A minibinder against elongation factor Tu

The starting design was a 79-residue minibinder that lay with its strands against elongation factor Tu from Planctomycetota. All structures and binding outcomes here were computed, not measured.

Target sequence: MIDVEAQPRIVAEIVMLSLAEGGRTRGITIEPDSRYMPHLAIDDRTNRKARTDSNNQSLEHYMGVLFEPALSATDPTTGSGQYPLRLMYYPRVDYSTLQAGVTFTVREGGRIVGHGVVVSSTLPIQHEQSGEQ

Starting binder: MKIKKMKAFIYKVTDDKELRKKIKKVIGKDALEAYEKFLEHRKENPDSDIVIIQIELNGKLYELEYNAETGELFFGIIE

Predicted structure:
């Protein structure tokens, strides 16, 4: 049996947008077997529009996550709350920007359905090759 | 470069023929094949509001997601 390293997680405070705000028709409910797998993109929490070029390619770095059950009570209408997020494509995709205090938007494809801030992360900081001292 | 990014495309799906042409022209033949596999999976699983499929082809991972509420296809590629 090959031991696979545990898939890393971050903890984030998540605000899910209401339908009136452009978000989901109904809020999220995350059970242990749920498969809610949106993407995060580093972003201003007030942004409501995905950015693409003339070939429909995103100008943003999409980081897929899996929501795990909330750590505390959630908003019963939207599901906003504090969630552990499993990093679905680590290390094949770079998640190193998701450090404590960093803000992001939650994406279902091109639709921004929420936003948040990283509360804690155990990810190593991945520096570019600059090596600046 | 050491940037490990998902290449992502976001398409409004209004005409399948036009979409296939864009996928082939802009992304390539393997991406079109991934799209075709995605369409077969959708036929087999018609009840889902959001269908997310991960397809490995020629060393690349494709993540396709269709959202019926928006009519948008998310087309992700991980090298």
């Amino acid at each position: 049996m090959i031991d696979v390293e545990a898939q890393p997680r971050i903890v984030a405070e998540i605000v899910m947008l209401s339908l009136a705000e452009g978000g989901r028709t109904r809020g999220i409910t995350i059970e242990p077997d749920s498969r809610y797998m949106p993407h995060l993109a580093i972003d201003d929490r007030t942004n409501r529009k995905a950015r693409t070029d003339s070939n429909n390619q995103s100008l943003e770095h999409y980081m897929g996550v899996l929501f795990e059950p909330a750590l505390s009570a959630t908003d019963p209408t939207t599901g906003s709350g504090q969630y552990p997020l499993r990093l679905m494509y680590y290390p094949r995709v770079d998640y190193s920007t998701l450090q404590a205090g960093v803000t992001f938007t939650v994406r279902e494809g091109g639709r921004i359905v929420g936003h948040g801030v990283v509360v804690s992360s155990t990810l190593p900081i991945q520096h570019e090759q600059s090596g600046e001292q | 470069m050491k940037i490990k990014k998902m290449k992502a495309f976001i398409y409004k799906v209004t005409d399948d023929k036009e979409l296939r042409k864009k996928i082939k022209k802009v992304i390539g033949k393997d991406a079109l094949e991934a799209y075709e596999k995605f369409l077969e999976h959708r036929k087999e699983n018609p009840d889902s509001d959001i269908v997310i499929i991960q397809i490995e082809l020629n060393g690349k991972l494709y993540e396709l997601e269709y959202n019926a509420e928006t009519g948008e296809l998310f087309f992700g590629i991980i090298e």

The binder's first strand formed backbone hydrogen bonds with target Asn56 and Ser58, while its later strands faced target His39, Tyr62, Tyr89 and Arg92. Each variant was compared with the reference, the best design up to that point.

Engineered into the starting design, Phe9→Gln was predicted to loosen binding greatly. The binder's phenylalanine had rested against target Asn56 and Gln57, and with glutamine no reliable pose emerged. Polar as those neighbors were, they may have needed a broad, flat ring to lie against.

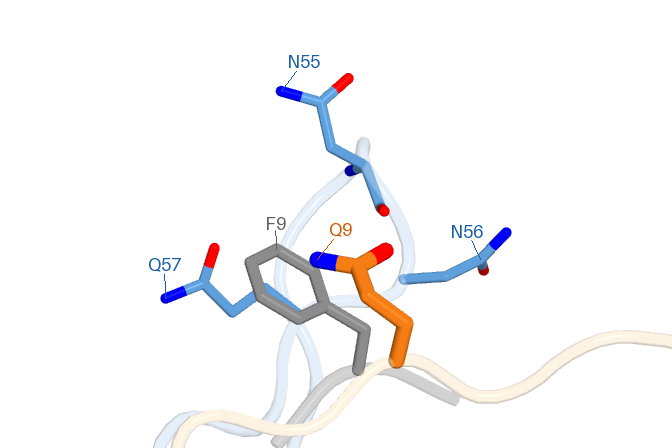
Phe9→Gln beside target Asn55, Asn56 and Gln57, with the old side chain gray, the new one orange and target residues blue. Throughout, dashed lines are the polar contacts of just the one model drawn; the text follows the consensus of the predictions, so the two can differ.

For Thr70→Val, the computed verdict was neutral. Both side chains leaned on target Arg111 from a binder loop. Valine has nearly threonine's shape, which suggested that the hydroxyl added little.

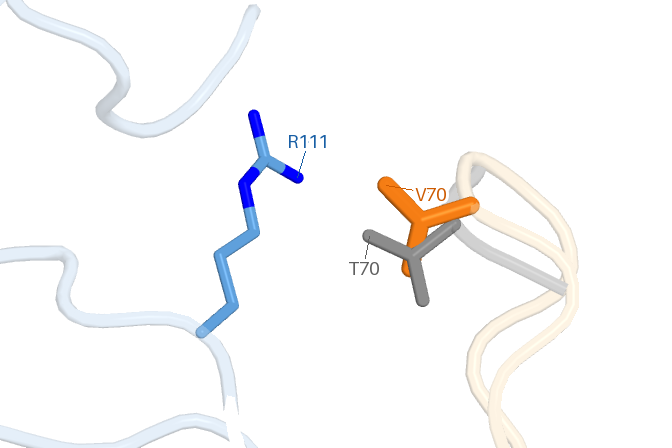
Thr70→Val beside target Arg111.

The Glu79→Ser variant was predicted to engage the target about as strongly as the reference. The binder's last residue lost its backbone hydrogen bond to target Arg92 and now only grazed it. Neither that bond nor the negative side chain seemed essential.

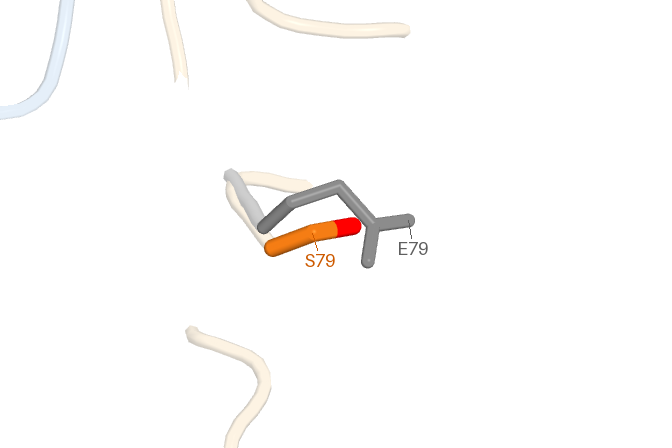
Glu79→Ser, with no target residue near enough to be drawn.

Introducing Asn67→Tyr tightened predicted binding. On the binder's third strand, asparagine had hardly reached target Glu108 and Arg111, whereas tyrosine settled against Glu108 and Gly109. Glycine leaves backbone exposed, and covering it with a ring probably outweighed the loss of the binder's Lys7 contact with target Gln57 and its Glu79 bond to target Arg92. This variant became the reference.

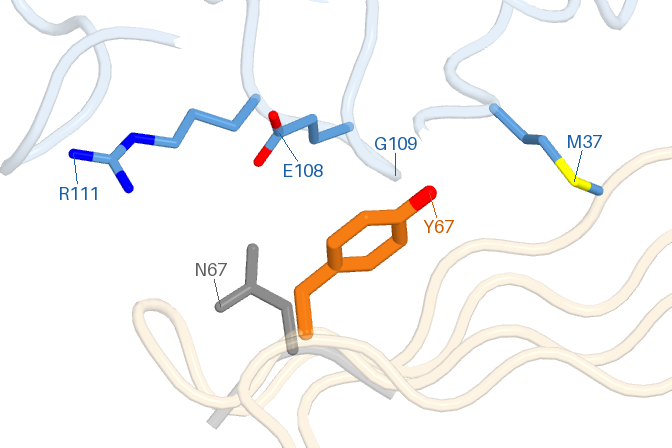
Asn67→Tyr among target Met37, Glu108, Gly109 and Arg111.

The modelled verdict on Phe74→Leu was strongly unfavorable. From the fourth strand, phenylalanine had pressed against target His39, Tyr62 and Gly109, and the leucine variant could not be placed with confidence. A smaller, branched side chain presumably could not fill this aromatic patch.

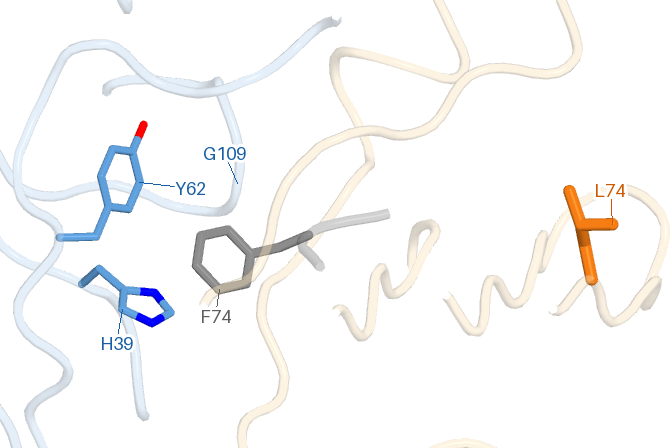
Phe74→Leu laid onto the earlier design's pose, near target His39, Tyr62 and Gly109.

The Glu79→Lys variant was expected to engage the target far less strongly than the reference, and it had no dependable pose. Glutamate had only brushed target Arg92, so lost contacts explained little. Since serine had been tolerated, the trouble may have been a positive charge near that arginine.

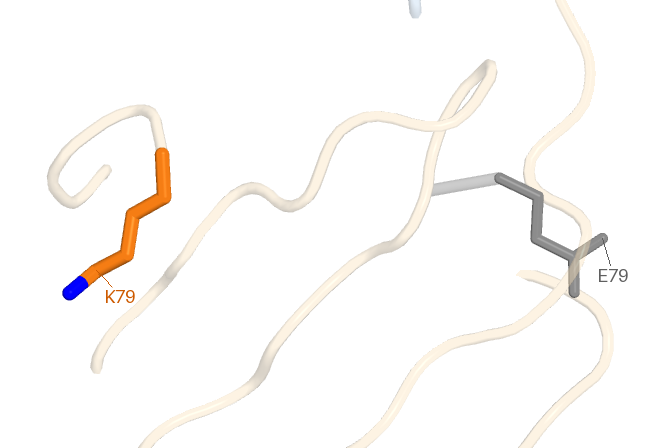
Glu79→Lys laid onto the earlier design's pose, with no target residue near enough to be drawn.

Built into the reference, Ile78→Ser sharply weakened predicted binding. Isoleucine had nestled against target Tyr89, Arg92 and Val93, with a backbone hydrogen bond to Arg92. Serine left the pose uncertain, probably because a small polar group could not replace that hydrophobic bulk.

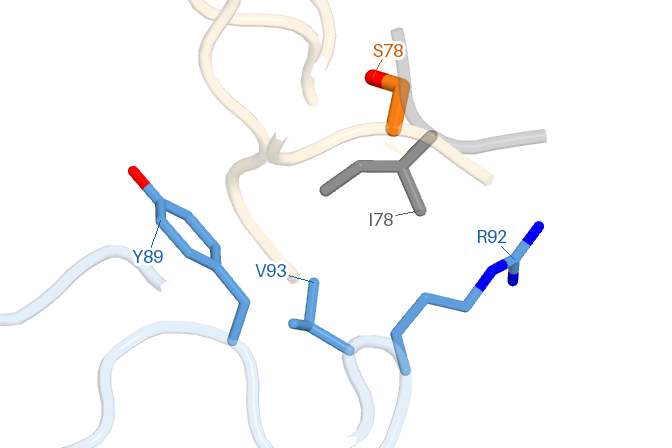
Ile78→Ser beside target Tyr89, Arg92 and Val93.

Looking at Phe9→Tyr, the computed verdict was very unfavorable. Phenylalanine's contacts with target Asn56 and Gln57 gave way to no convincing pose. A ring alone was therefore not enough. Together with glutamine, this suggested a position intolerant of polar groups, whether at the interface or within the binder's fold.

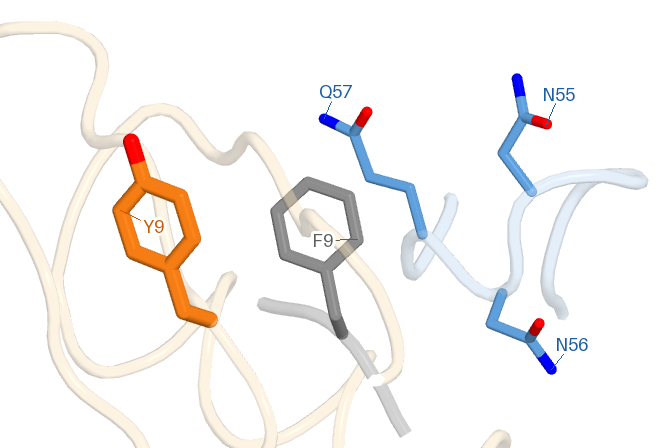
Phe9→Tyr laid onto the earlier design's pose, near target Asn55, Asn56 and Gln57.

The Ile3→Tyr variant was modelled as binding about as strongly as the reference. Tyrosine kept isoleucine's contact with target Asp94 and also reached target Gln126. Extra contact from this loop near the binder's tip apparently counted for little, and isoleucine stayed.

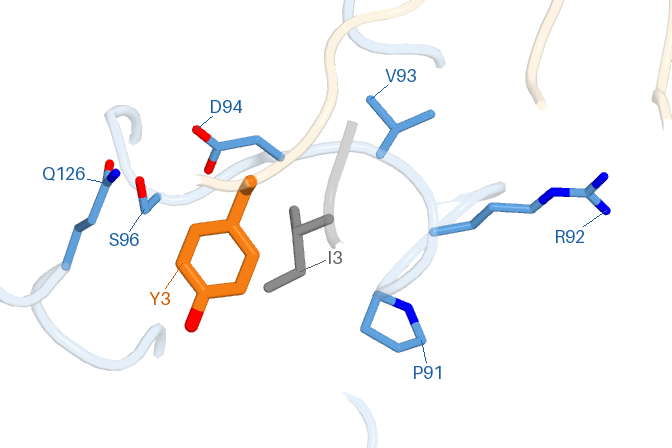
Ile3→Tyr near target Pro91, Arg92, Val93, Asp94, Ser96 and Gln126.

Placed in the reference, Glu69→Asp loosened predicted binding. From a binder loop, glutamate had made a hydrogen bond to target Thr25 and a salt bridge to target Arg111. Aspartate kept only the bridge, likely being too short to serve both partners. Binder Tyr67 also lost target Gly109, although binder Ile10 gained target Thr52.

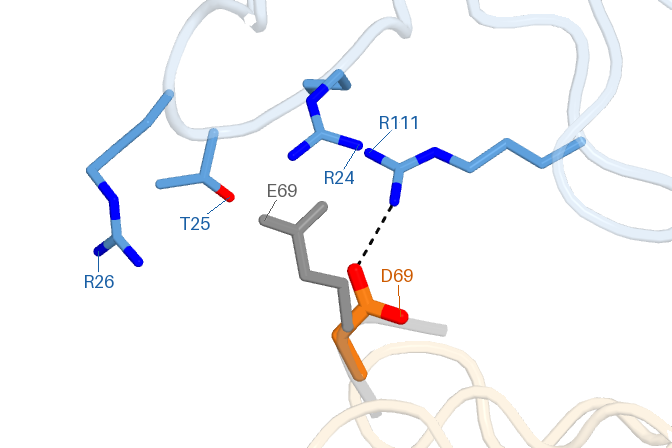
Glu69→Asp near target Arg24, Thr25, Arg26 and Arg111.

For Lys5→Arg, the predicted verdict was neutral. Arginine preserved this loop's contact with target His61 and added a hydrogen bond to the backbone of target Glu60. Binder Lys4 and Ile50 also picked up target Arg92 and Tyr36, respectively. The added contacts brought no clear benefit, so lysine remained.

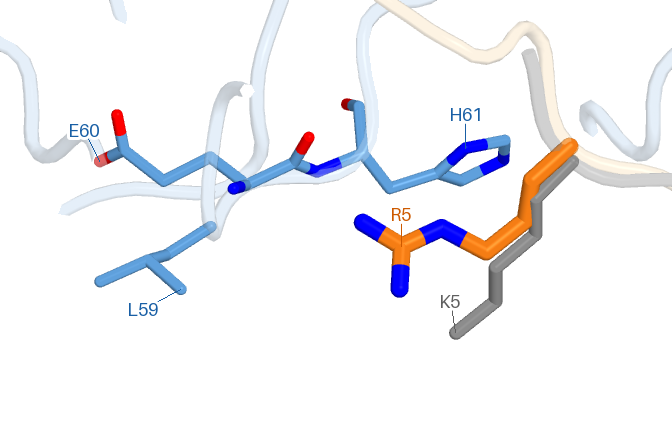
Lys5→Arg beside target Leu59, Glu60 and His61.

The Leu61→Val variant was predicted to engage the target less strongly than the reference. Leucine on the third strand had lain against target Tyr89, while valine merely skimmed target Arg92. The shorter side chain apparently fell short of the ring, and small gains at binder Glu69 and Glu79 did not compensate.

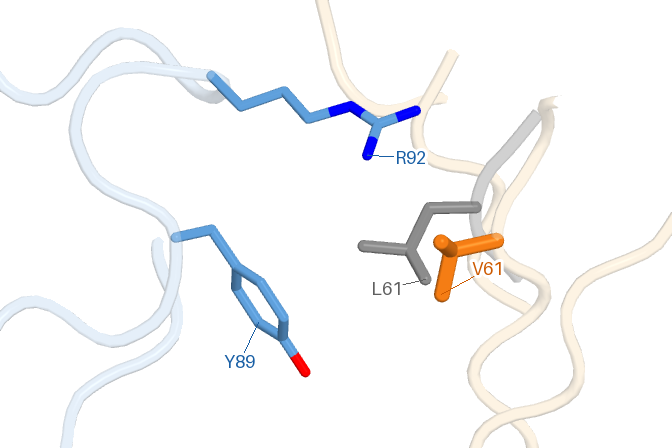
Leu61→Val beside target Tyr89 and Arg92.

Engineered into the reference, Ala8→Tyr greatly loosened modelled binding. Alanine had made a backbone hydrogen bond with target Ser58, and tyrosine yielded no trustworthy pose. A bulky ring may have crowded a spot where the backbones needed to approach closely.

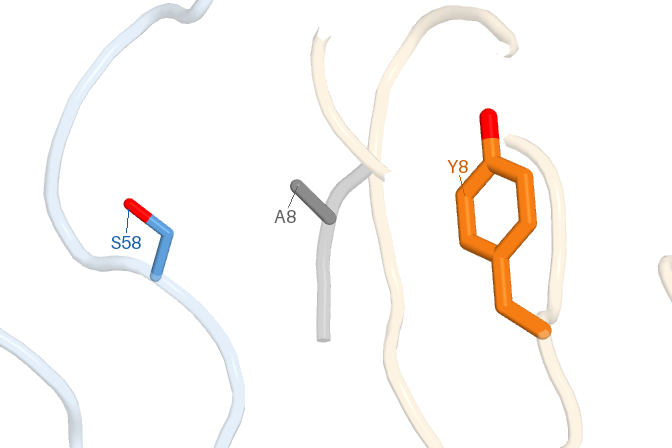
Ala8→Tyr laid onto the earlier design's pose, near target Ser58.

Looking at Gln54→Asn, the computed verdict was favorable. On the second strand, asparagine kept the hydrogen bond to target Tyr89 but no longer pressed against it. Binder Met6 moved from target Tyr89 to Val93, and binder Ile10 and Ile50 gained target Tyr62 and Tyr36, respectively. Meanwhile, binder Lys4 lost its backbone bond to target Asp94, and binder Phe74 lost target Gly109. The shorter amide may have let the surfaces settle together better, though these mixed changes did not establish a cause. This variant became the reference.

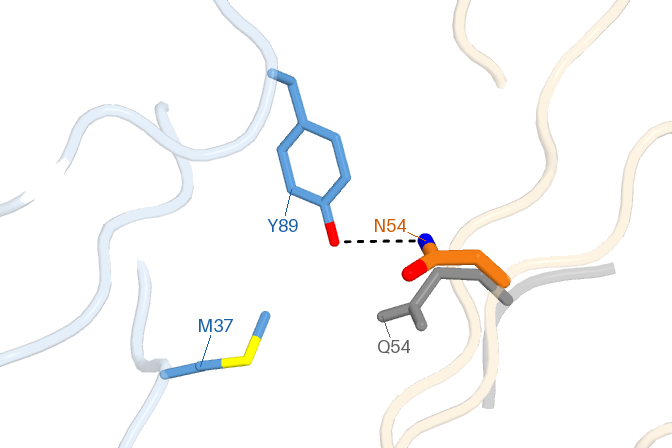
Gln54→Asn beside target Met37 and Tyr89.

The Lys5→Leu variant was expected to bind less strongly than the reference. Lysine now had no lasting target contact, whereas leucine touched target His61, and binder Lys4 and Met6 regained target Asp94 and Tyr89, respectively. The contacts did not explain the decline. Given the result with arginine, this loop may have preferred a long, positively charged side chain.

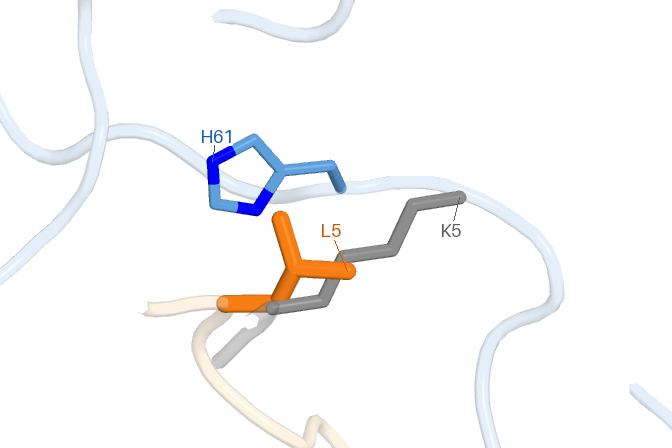
Lys5→Leu beside target His61.

Introducing Tyr11→Thr weakened predicted binding by a wide margin. Threonine still touched target Asn56, but binder Phe9 lost target Gln57 and binder Glu65 lost target His39. Binder Met6 shifted back from target Val93 to Tyr89, and binder Phe74 regained target Gly109. The large ring may have helped seat the first strand in a way threonine could not.

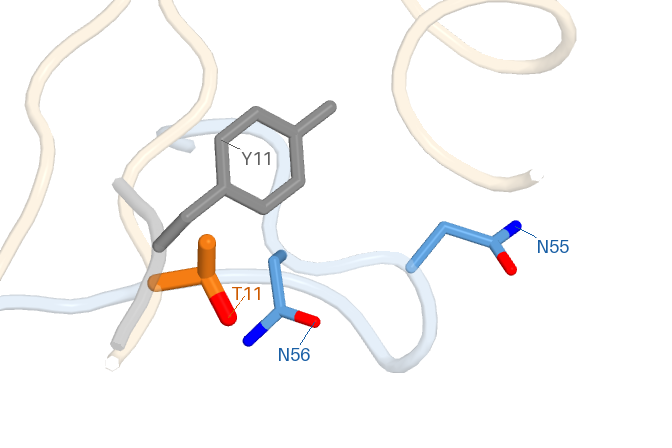
Tyr11→Thr beside target Asn55 and Asn56.

For Ala8→Met, the modelled verdict was unfavorable. Methionine retained the backbone bond to target Ser58 and added contacts with target Ser58, His61 and Tyr62, while binder Asp49 gained a salt bridge to target Arg24. Crowding was again a plausible cost, with flexible methionine accommodated more easily than rigid tyrosine.

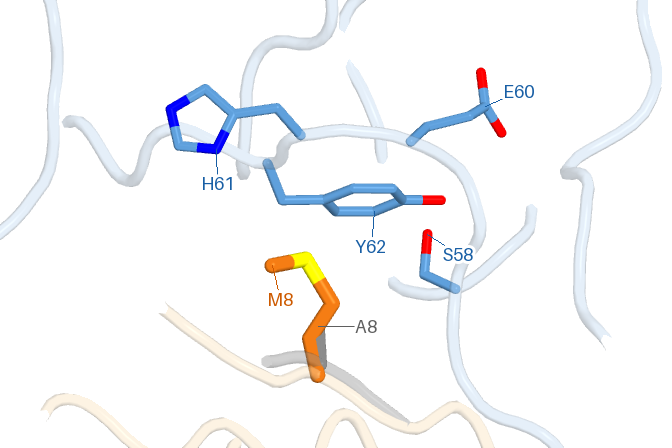
Ala8→Met among target Ser58, Glu60, His61 and Tyr62.

The best design overall carried Asn67→Tyr/Gln54→Asn. It had a confidently modelled interface and was predicted to bind far better than the starting design.

Final binder: MKIKKMKAFIYKVTDDKELRKKIKKVIGKDALEAYEKFLEHRKENPDSDIVIINIELNGKLYELEYYAETGELFFGIIE

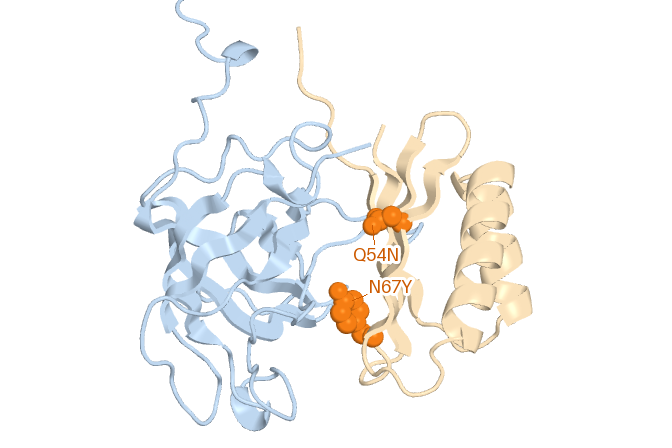
The final complex, with the target pale blue, the binder pale orange and the side chains changed by Asn67→Tyr/Gln54→Asn as orange spheres.

Along the target's Asn56 to Ser58 stretch, the predictions favored close backbone pairing, with a small alanine at binder position 8, phenylalanine at 9 and tyrosine at 11. Over the target's His39, Tyr62, Glu108 and Gly109 surface, they favored the binder's aromatic Phe74 and Tyr67. Around target Tyr89, they favored hydrophobic bulk from binder Leu61 and Ile78 and a short hydrogen-bonding amide at 54. At binder position 69, they preferred a glutamate long enough to reach both target Thr25 and Arg111.

The predictions argued against enlarging binder position 8, making 9 more polar, or shrinking 11, 61, 69, 74 or 78. They also disfavored leucine at 5 and lysine at 79, near target Arg92. Binder positions 3 and 70 tolerated the edits tried, and additional contacts alone were no assurance of better predicted binding.